# Mutating a minibinder against a Massilia SmpA/OmlA domain protein

The binder covers a surface made mostly of loops, where tyrosines lie among charged side chains. This surface belongs to the target, a lipoprotein SmpA/OmlA domain-containing protein from Massilia, and the 65-residue minibinder faces it with four strands.

Target sequence: MRTPAVLVLTILFLQGCTQRSVEEQSRAFGNDEFTPKAWAAADRLGRGRMLASFLRQHPVKELSADQVRALLGQSTGYADYDENLAYFVGPSNVESEYGKGYLLIFVTDKKTGRIQQLRLVPSVEE

Starting binder: MPIIVRKDRDRVLYSQFVPVEERDAAAEELAELAKRDYGADRVEVRIRPNEDGDTAHVQVLVLLQ

Folding the sequences together gives this model.
């Protein structure tokens, strides 16, 4: 009886299909420890260095907009709608539909105040 | 910069980053697109200069219903 070995060959191209998470991308900015105090005192480069730590300490699915404001303070940018929160992070040598620099966007459900999605725009290039 | 259009169930957003000197012309263009596409005679227009002042984020918001 022949075992069709070709059927066990999982699609080798699957590693090219998924986008990296914001946390994974943010590691390119650094890996400094996040604290609310350090974040409040930092410029956008310093905030970029703390972003990976922030996301590890505070999983986005557990956040509300009120909690994000308590941890990160007032938005420094603007993305789409008033209920969203947006923060410039990292280098300014990139552009997107939101202007120069990387913009960290907390897409907020207007009714519940919960974070629906985290975006980092533009995506970090490898 | 390209014009970005984002449509939700109850609203449509037209947005564009432009050189700051073009911000008023861009607002007029986005408002005309909103009128063309949705018949919107009144729209909410917002213009936000960026921190270094050389570009502006222009937005036109249409409320559906």

All structures and binding effects here are computed predictions, not experimental measurements. Each variant mutates the current lead, the best binder so far, and is compared with it.

1. Binder Arg11, on strand 2, rests against target Tyr81 and forms a salt bridge with target Glu83, near target Lys110. What does Arg11 to Tyr do? It is predicted to impair binding and is dropped. No reliable pose emerges, but losing the salt bridge probably costs more than relieving repulsion from the lysine gains.

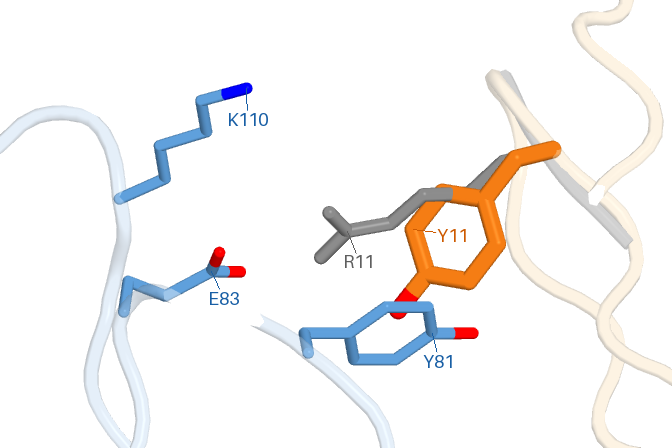
Arg11 to Tyr beside target Tyr81, Glu83 and Lys110, with the old side chain gray, the new one orange and target residues blue. Only one of the repeated predictions is pictured each time, with dashes for its possible hydrogen bonds; the text goes by what most predictions agree on, which may be fewer bonds.

2. Binder Leu13 touches target Asp80 and Tyr81. On strand 3, binder Arg46 and Arg48 meet target Tyr78, and Arg46 pairs with target Asp82. How do Arg11 to Glu, Leu13 to Lys, Arg46 to His and Arg48 to Lys fare together? The variant underperforms in silico and is discarded. Its placement is uncertain, though disrupting salt bridges to target Asp82 and Glu83 is a plausible cause.

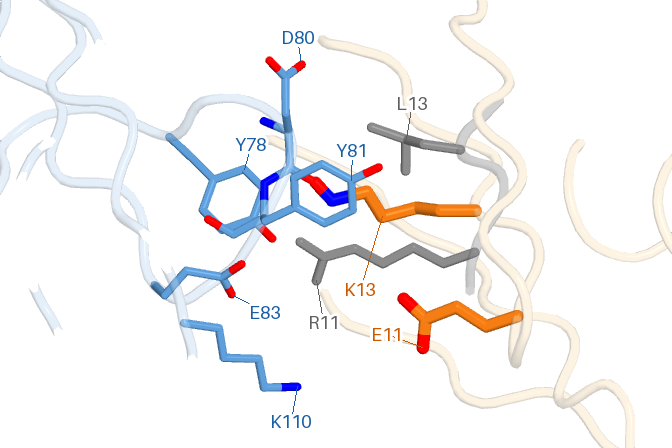
Leu13 to Lys and Arg11 to Glu, with target Tyr78, Asp80, Tyr81 and Glu83.

3. Binder Arg6, on strand 1, pairs with target Asp80, while binder Gln59, on strand 4, touches target Tyr78. What follows from Arg6 to Lys, Leu13 to Phe and Gln59 to Pro? This binder is predicted to bind more weakly, so the current lead stands. With no dependable pose, the cause is open: proline may disturb the strand, or the other replacements may fit poorly.

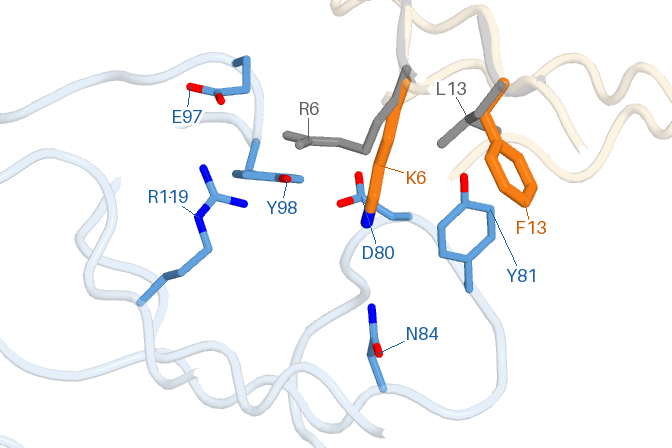
Arg6 to Lys and Leu13 to Phe, with target Asp80, Tyr81 and Glu97.

4. Binder Phe17 lies against target Gly99, binder His57 meets target Tyr98, and binder Thr55 has no lasting contact. What of Phe17 to Met, Thr55 to Glu and His57 to Gln? The combination is computed to be favorable and becomes the current lead. Met17 touches target Glu97 and Tyr98, and Gln57 hydrogen-bonds to that glutamate's backbone. These gains may outweigh placing Glu55 near the like charge of target Glu95.

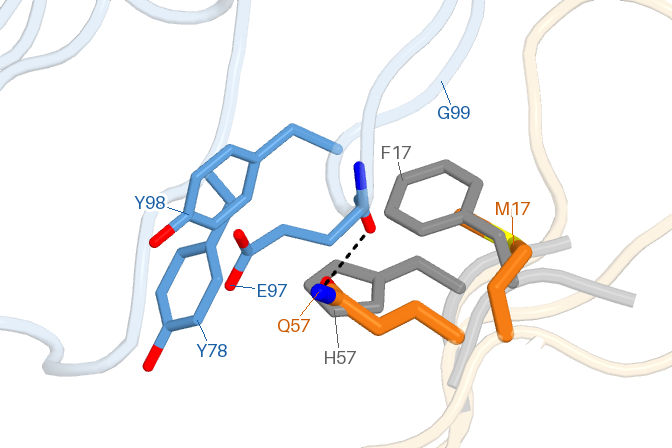
Phe17 to Met and His57 to Gln, with target Glu97, Tyr98 and Gly99.

5. Binder Arg6 now bridges target Asp80 and Glu97, and binder Glu51, in a loop, pairs with target Arg44. What happens with Arg6 to Ala, Leu13 to Thr, Glu51 to Asp and Glu55 to Met? Predicted binding is far weaker, and none is kept. The pose is unresolved, but alanine cannot form salt bridges, and threonine probably covers target Tyr81 less well than leucine.

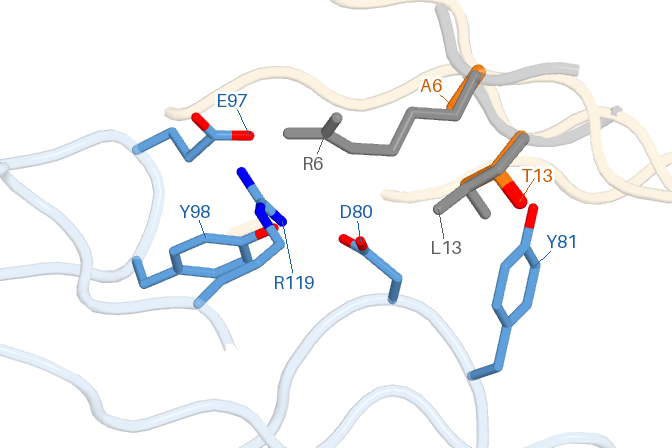
Arg6 to Ala and Leu13 to Thr, with target Asp80, Tyr81 and Glu97.

6. Binder Ile4 grazes target Glu97, while binder Arg6 and Arg46 hold their salt bridges. How does the binder respond to Ile4 to Val, Arg6 to Gln and Arg46 to Glu? It greatly underperforms in silico, leaving the current lead in place. No clear pose is found. Glutamine lacks the charge, and Glu46 would likely repel target Asp82.

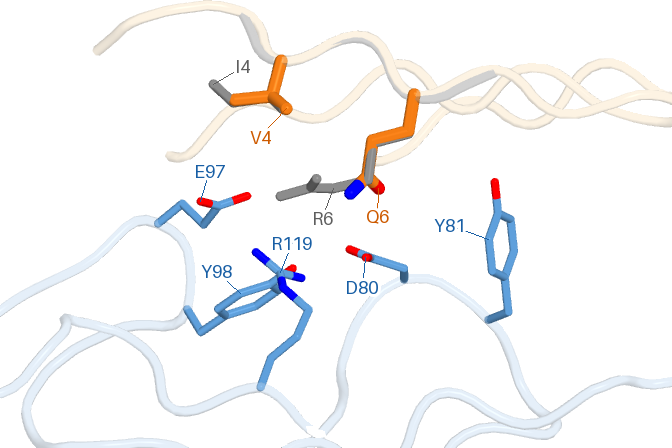
Arg6 to Gln and Ile4 to Val, with target Asp80, Tyr81 and Glu97.

7. Binder Ser15, on strand 2, makes no consistent contact. What does Ser15 to Phe do? Alone, it is predicted to improve binding greatly, and it is carried forward. The ring settles against target Glu97 and Tyr98, apparently filling space that serine leaves empty. Binder Arg6 gains a hydrogen bond to target Tyr98 and binder Arg48 a salt bridge to target Asp82, although binder Gln57 loses its hydrogen bond.

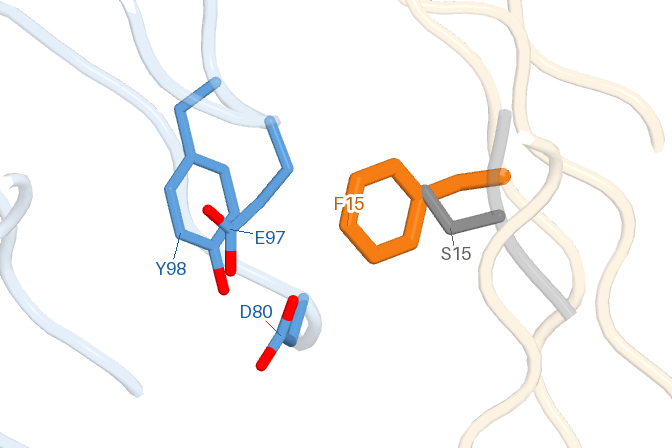
Ser15 to Phe, with target Asp80, Glu97 and Tyr98.

8. Binder Phe15 covers target Glu97 and Tyr98, and binder Asp54 brushes target Lys100. What comes of Phe15 to Lys, Asp54 to Tyr and Glu55 to His? The set is computed to be unfavorable and is dropped. Lys15 forms salt bridges with target Asp80 and Glu97, but Tyr54 and His55 find no partner, and binder Arg6 and Met17 lose contact with target Tyr98. The new charge pairs seemingly cannot repay the lost packing.

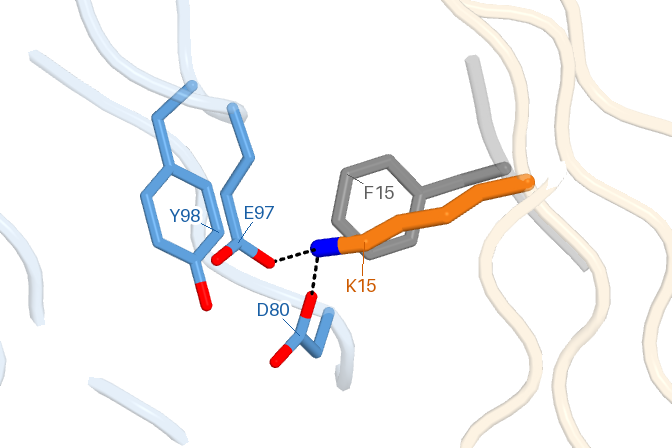
Phe15 to Lys, with target Asp80, Glu97 and Tyr98.

9. Binder Arg11 and Arg46 pair with target Glu83 and Asp82, respectively. How do Arg11 to Ile, Phe15 to Met and Arg46 to Trp fare? The variant is predicted to bind much more weakly and is set aside. It cannot be placed reliably, perhaps because both salt bridges and the phenylalanine ring go at once.

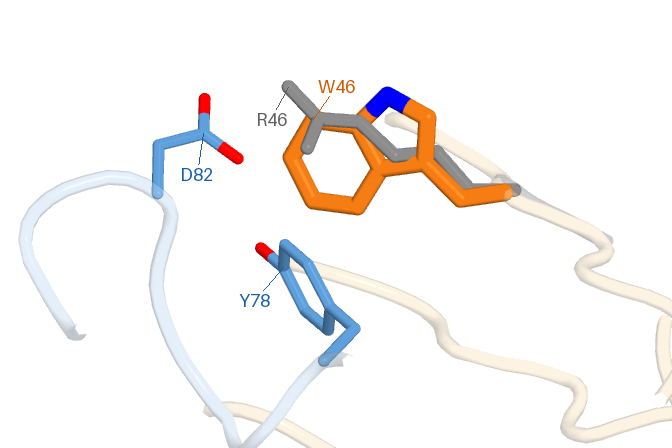
Arg46 to Trp, with target Tyr78 and Asp82.

10. Binder Ile4 touches target Glu97, binder Glu51 pairs with target Arg44, and binder Lys7 and Asp52 lack steady partners. What of Ile4 to Val, Lys7 to Glu, Glu51 to Asp and Asp52 to Leu? This variant outperforms the current lead in silico and replaces it. Asp51 keeps the salt bridge and meets target Phe88, while Leu52 lies against target Arg44 and Lys100. Binder Asn50 and Glu55 also gain contacts. Since Val4 and Glu7 only skim the target, closer packing of the loop is the likeliest explanation.

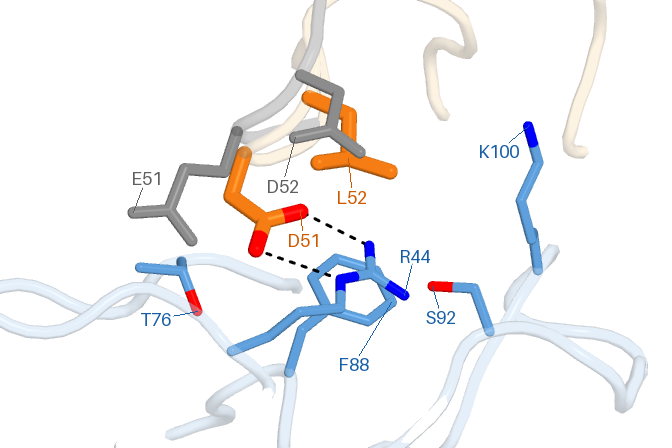
Glu51 to Asp and Asp52 to Leu, with target Arg44, Phe88 and Lys100.

11. Binder Pro2 and Arg9, in loops, and Val20, in a helix, have no persistent target contact. What follows from Pro2 to Lys, Arg9 to Glu and Val20 to Leu? The result is predicted to bind more tightly and becomes the current lead. The new residues also lack steady partners, so contacts do not explain the gain.

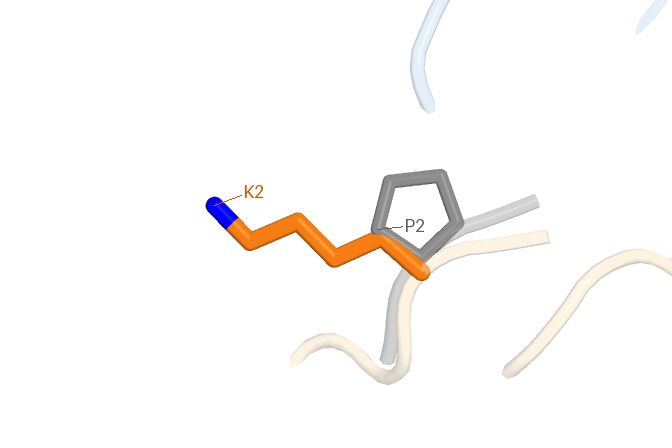
Pro2 to Lys, with no target residue near enough to draw.

12. Binder Asp8 grazes target Tyr81, binder Arg46 pairs with target Asp82, and binder Arg48 hydrogen-bonds to target Gly77 and Tyr78. What do Asp8 to Tyr, Arg46 to Asn and Arg48 to Gln do? They are computed to be strongly unfavorable and are discarded. No trustworthy pose results, but the shorter, neutral amides probably cannot replace the arginines' reach and charge.

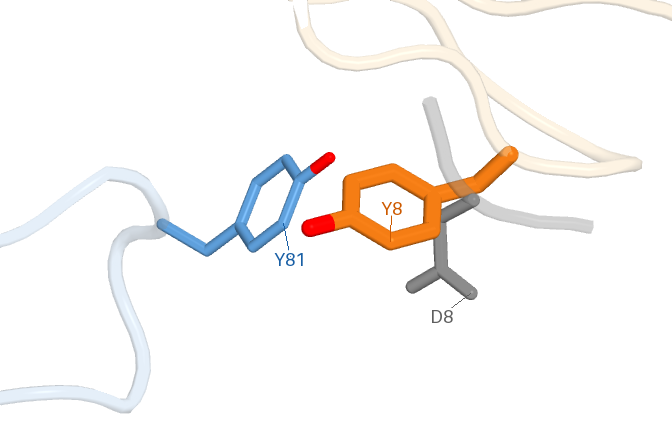
Asp8 to Tyr, with target Tyr81.

13. Binder Met17 spans target Tyr78, Tyr98 and Gly99, while binder Arg11, Phe15 and Arg48 retain the contacts described above. How do Arg11 to Phe, Phe15 to Tyr, Met17 to Phe and Arg48 to Tyr fare? They are predicted to impair binding severely, and none is kept. Phe11 still touches target Tyr81 but has no salt bridge, and Tyr15 trades its packing for a hydrogen bond to target Asp80. Phe17 lies along target Glu97 through Gly99, while Tyr48 disengages. The lost interactions likely outweigh what the rings supply.

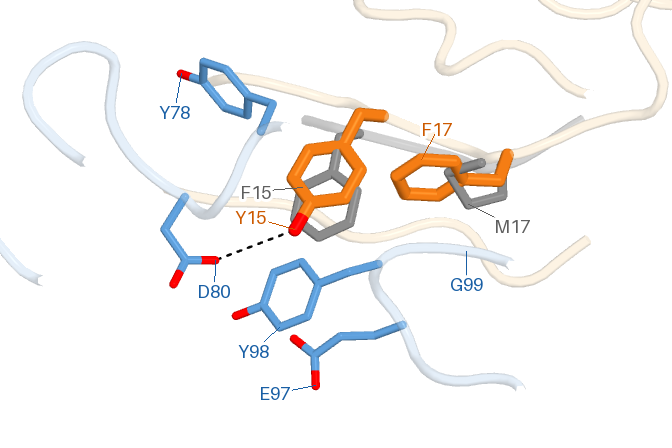
Met17 to Phe and Phe15 to Tyr, with target Asp80, Glu97, Tyr98 and Gly99.

14. Binder Val4 and Pro49 lightly touch target Glu97 and Tyr78, respectively. Binder Leu13 sits on target Asp80 and Tyr81, and binder Asp51 pairs with target Arg44. What of Val4 to His, Leu13 to Lys, Pro49 to Met and Asp51 to Tyr? The variant underperforms by a wide margin in silico and is dropped. Its pose is uncertain; losing the leucine's packing or the aspartate's salt bridge could be responsible.

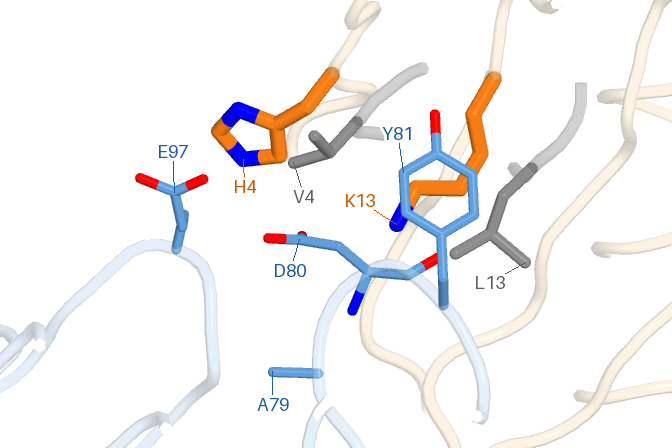
Leu13 to Lys and Val4 to His, with target Asp80, Tyr81 and Glu97.

15. Binder Arg6 links target Asp80, Tyr81, Glu97 and Tyr98, and binder Gln57 now rests on target Tyr78. What happens with Arg6 to Met, Phe15 to Gln and Gln57 to His? Much weaker binding is predicted, so the current lead stays. No settled pose appears, plausibly because both the arginine and the ring that hold target Glu97 and Tyr98 are gone.

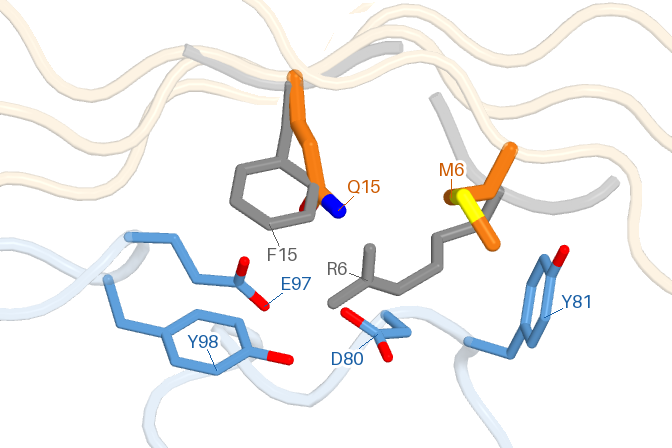
Arg6 to Met and Phe15 to Gln, with target Asp80, Tyr81, Glu97 and Tyr98.

16. Binder Asp10 pairs with target Lys110, and binder Glu55 contacts target Lys100 near target Glu95. What comes of Arg6 to Asp, Asp10 to Ser and Glu55 to Gln? The set is computed to be unfavorable and is not kept. The binder shifts: Asp6 touches only target Tyr81, Ser10 has no partner, and binder Arg11 loses its packing and salt bridge. Gln55 hydrogen-bonds to target Glu95, and binder Lys2 takes over target Asp80, Glu97 and Tyr98, which may cushion the loss.

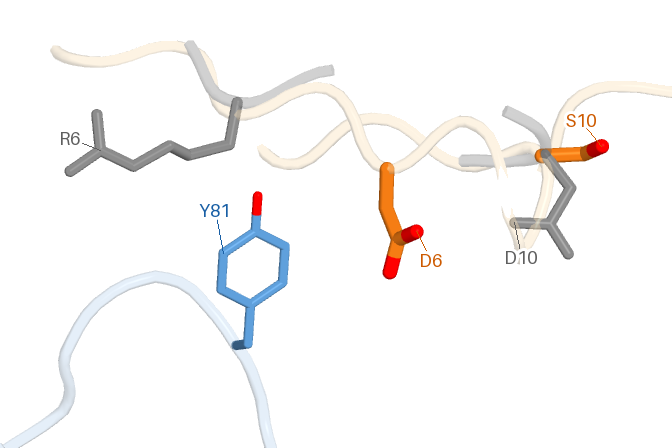
Arg6 to Asp and Asp10 to Ser, with target Tyr81.

The best design is variant 11, which also carries the mutations of variants 4, 7 and 10. It is predicted to bind far more tightly than the starting binder, with a confidently modelled interface.

Final binder: MKIVVREDEDRVLYFQMVPLEERDAAAEELAELAKRDYGADRVEVRIRPNDLGDEAQVQVLVLLQ

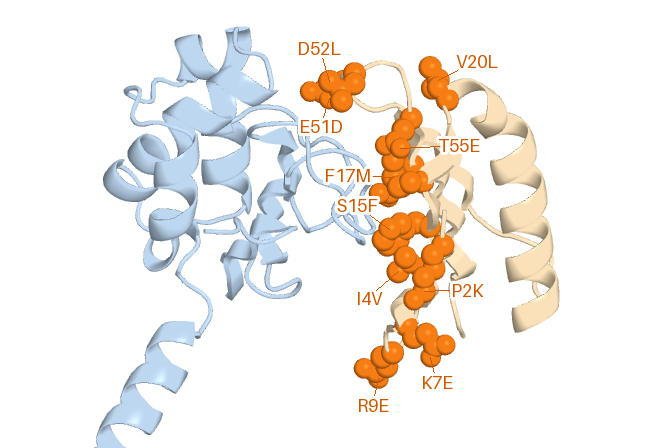
The final complex, with the target pale blue, the binder pale orange and side chains that differ from the start as orange spheres.

The predictions favor binder arginines facing the target's acidic loops: Arg6 at target Asp80 and Glu97, Arg11 at target Glu83, Arg46 at target Asp82, and Arg48 along target Gly77 and Tyr78. They also favor nonpolar side chains on binder strand 2: Leu13 against target Tyr81, and Phe15 and Met17 against target Tyr98. In the binder loop, acidic Asp51 and nonpolar Leu52 appear to suit the patch around target Arg44, Phe88 and Lys100.

Only binder Arg11 and Phe15 are supported by single mutations, so the other preferences are inferred from combinations. On that evidence, the predictions argue against neutralizing or reversing the interface arginines, exchanging them for aromatic rings, or putting polar or charged side chains at binder positions 13 and 15.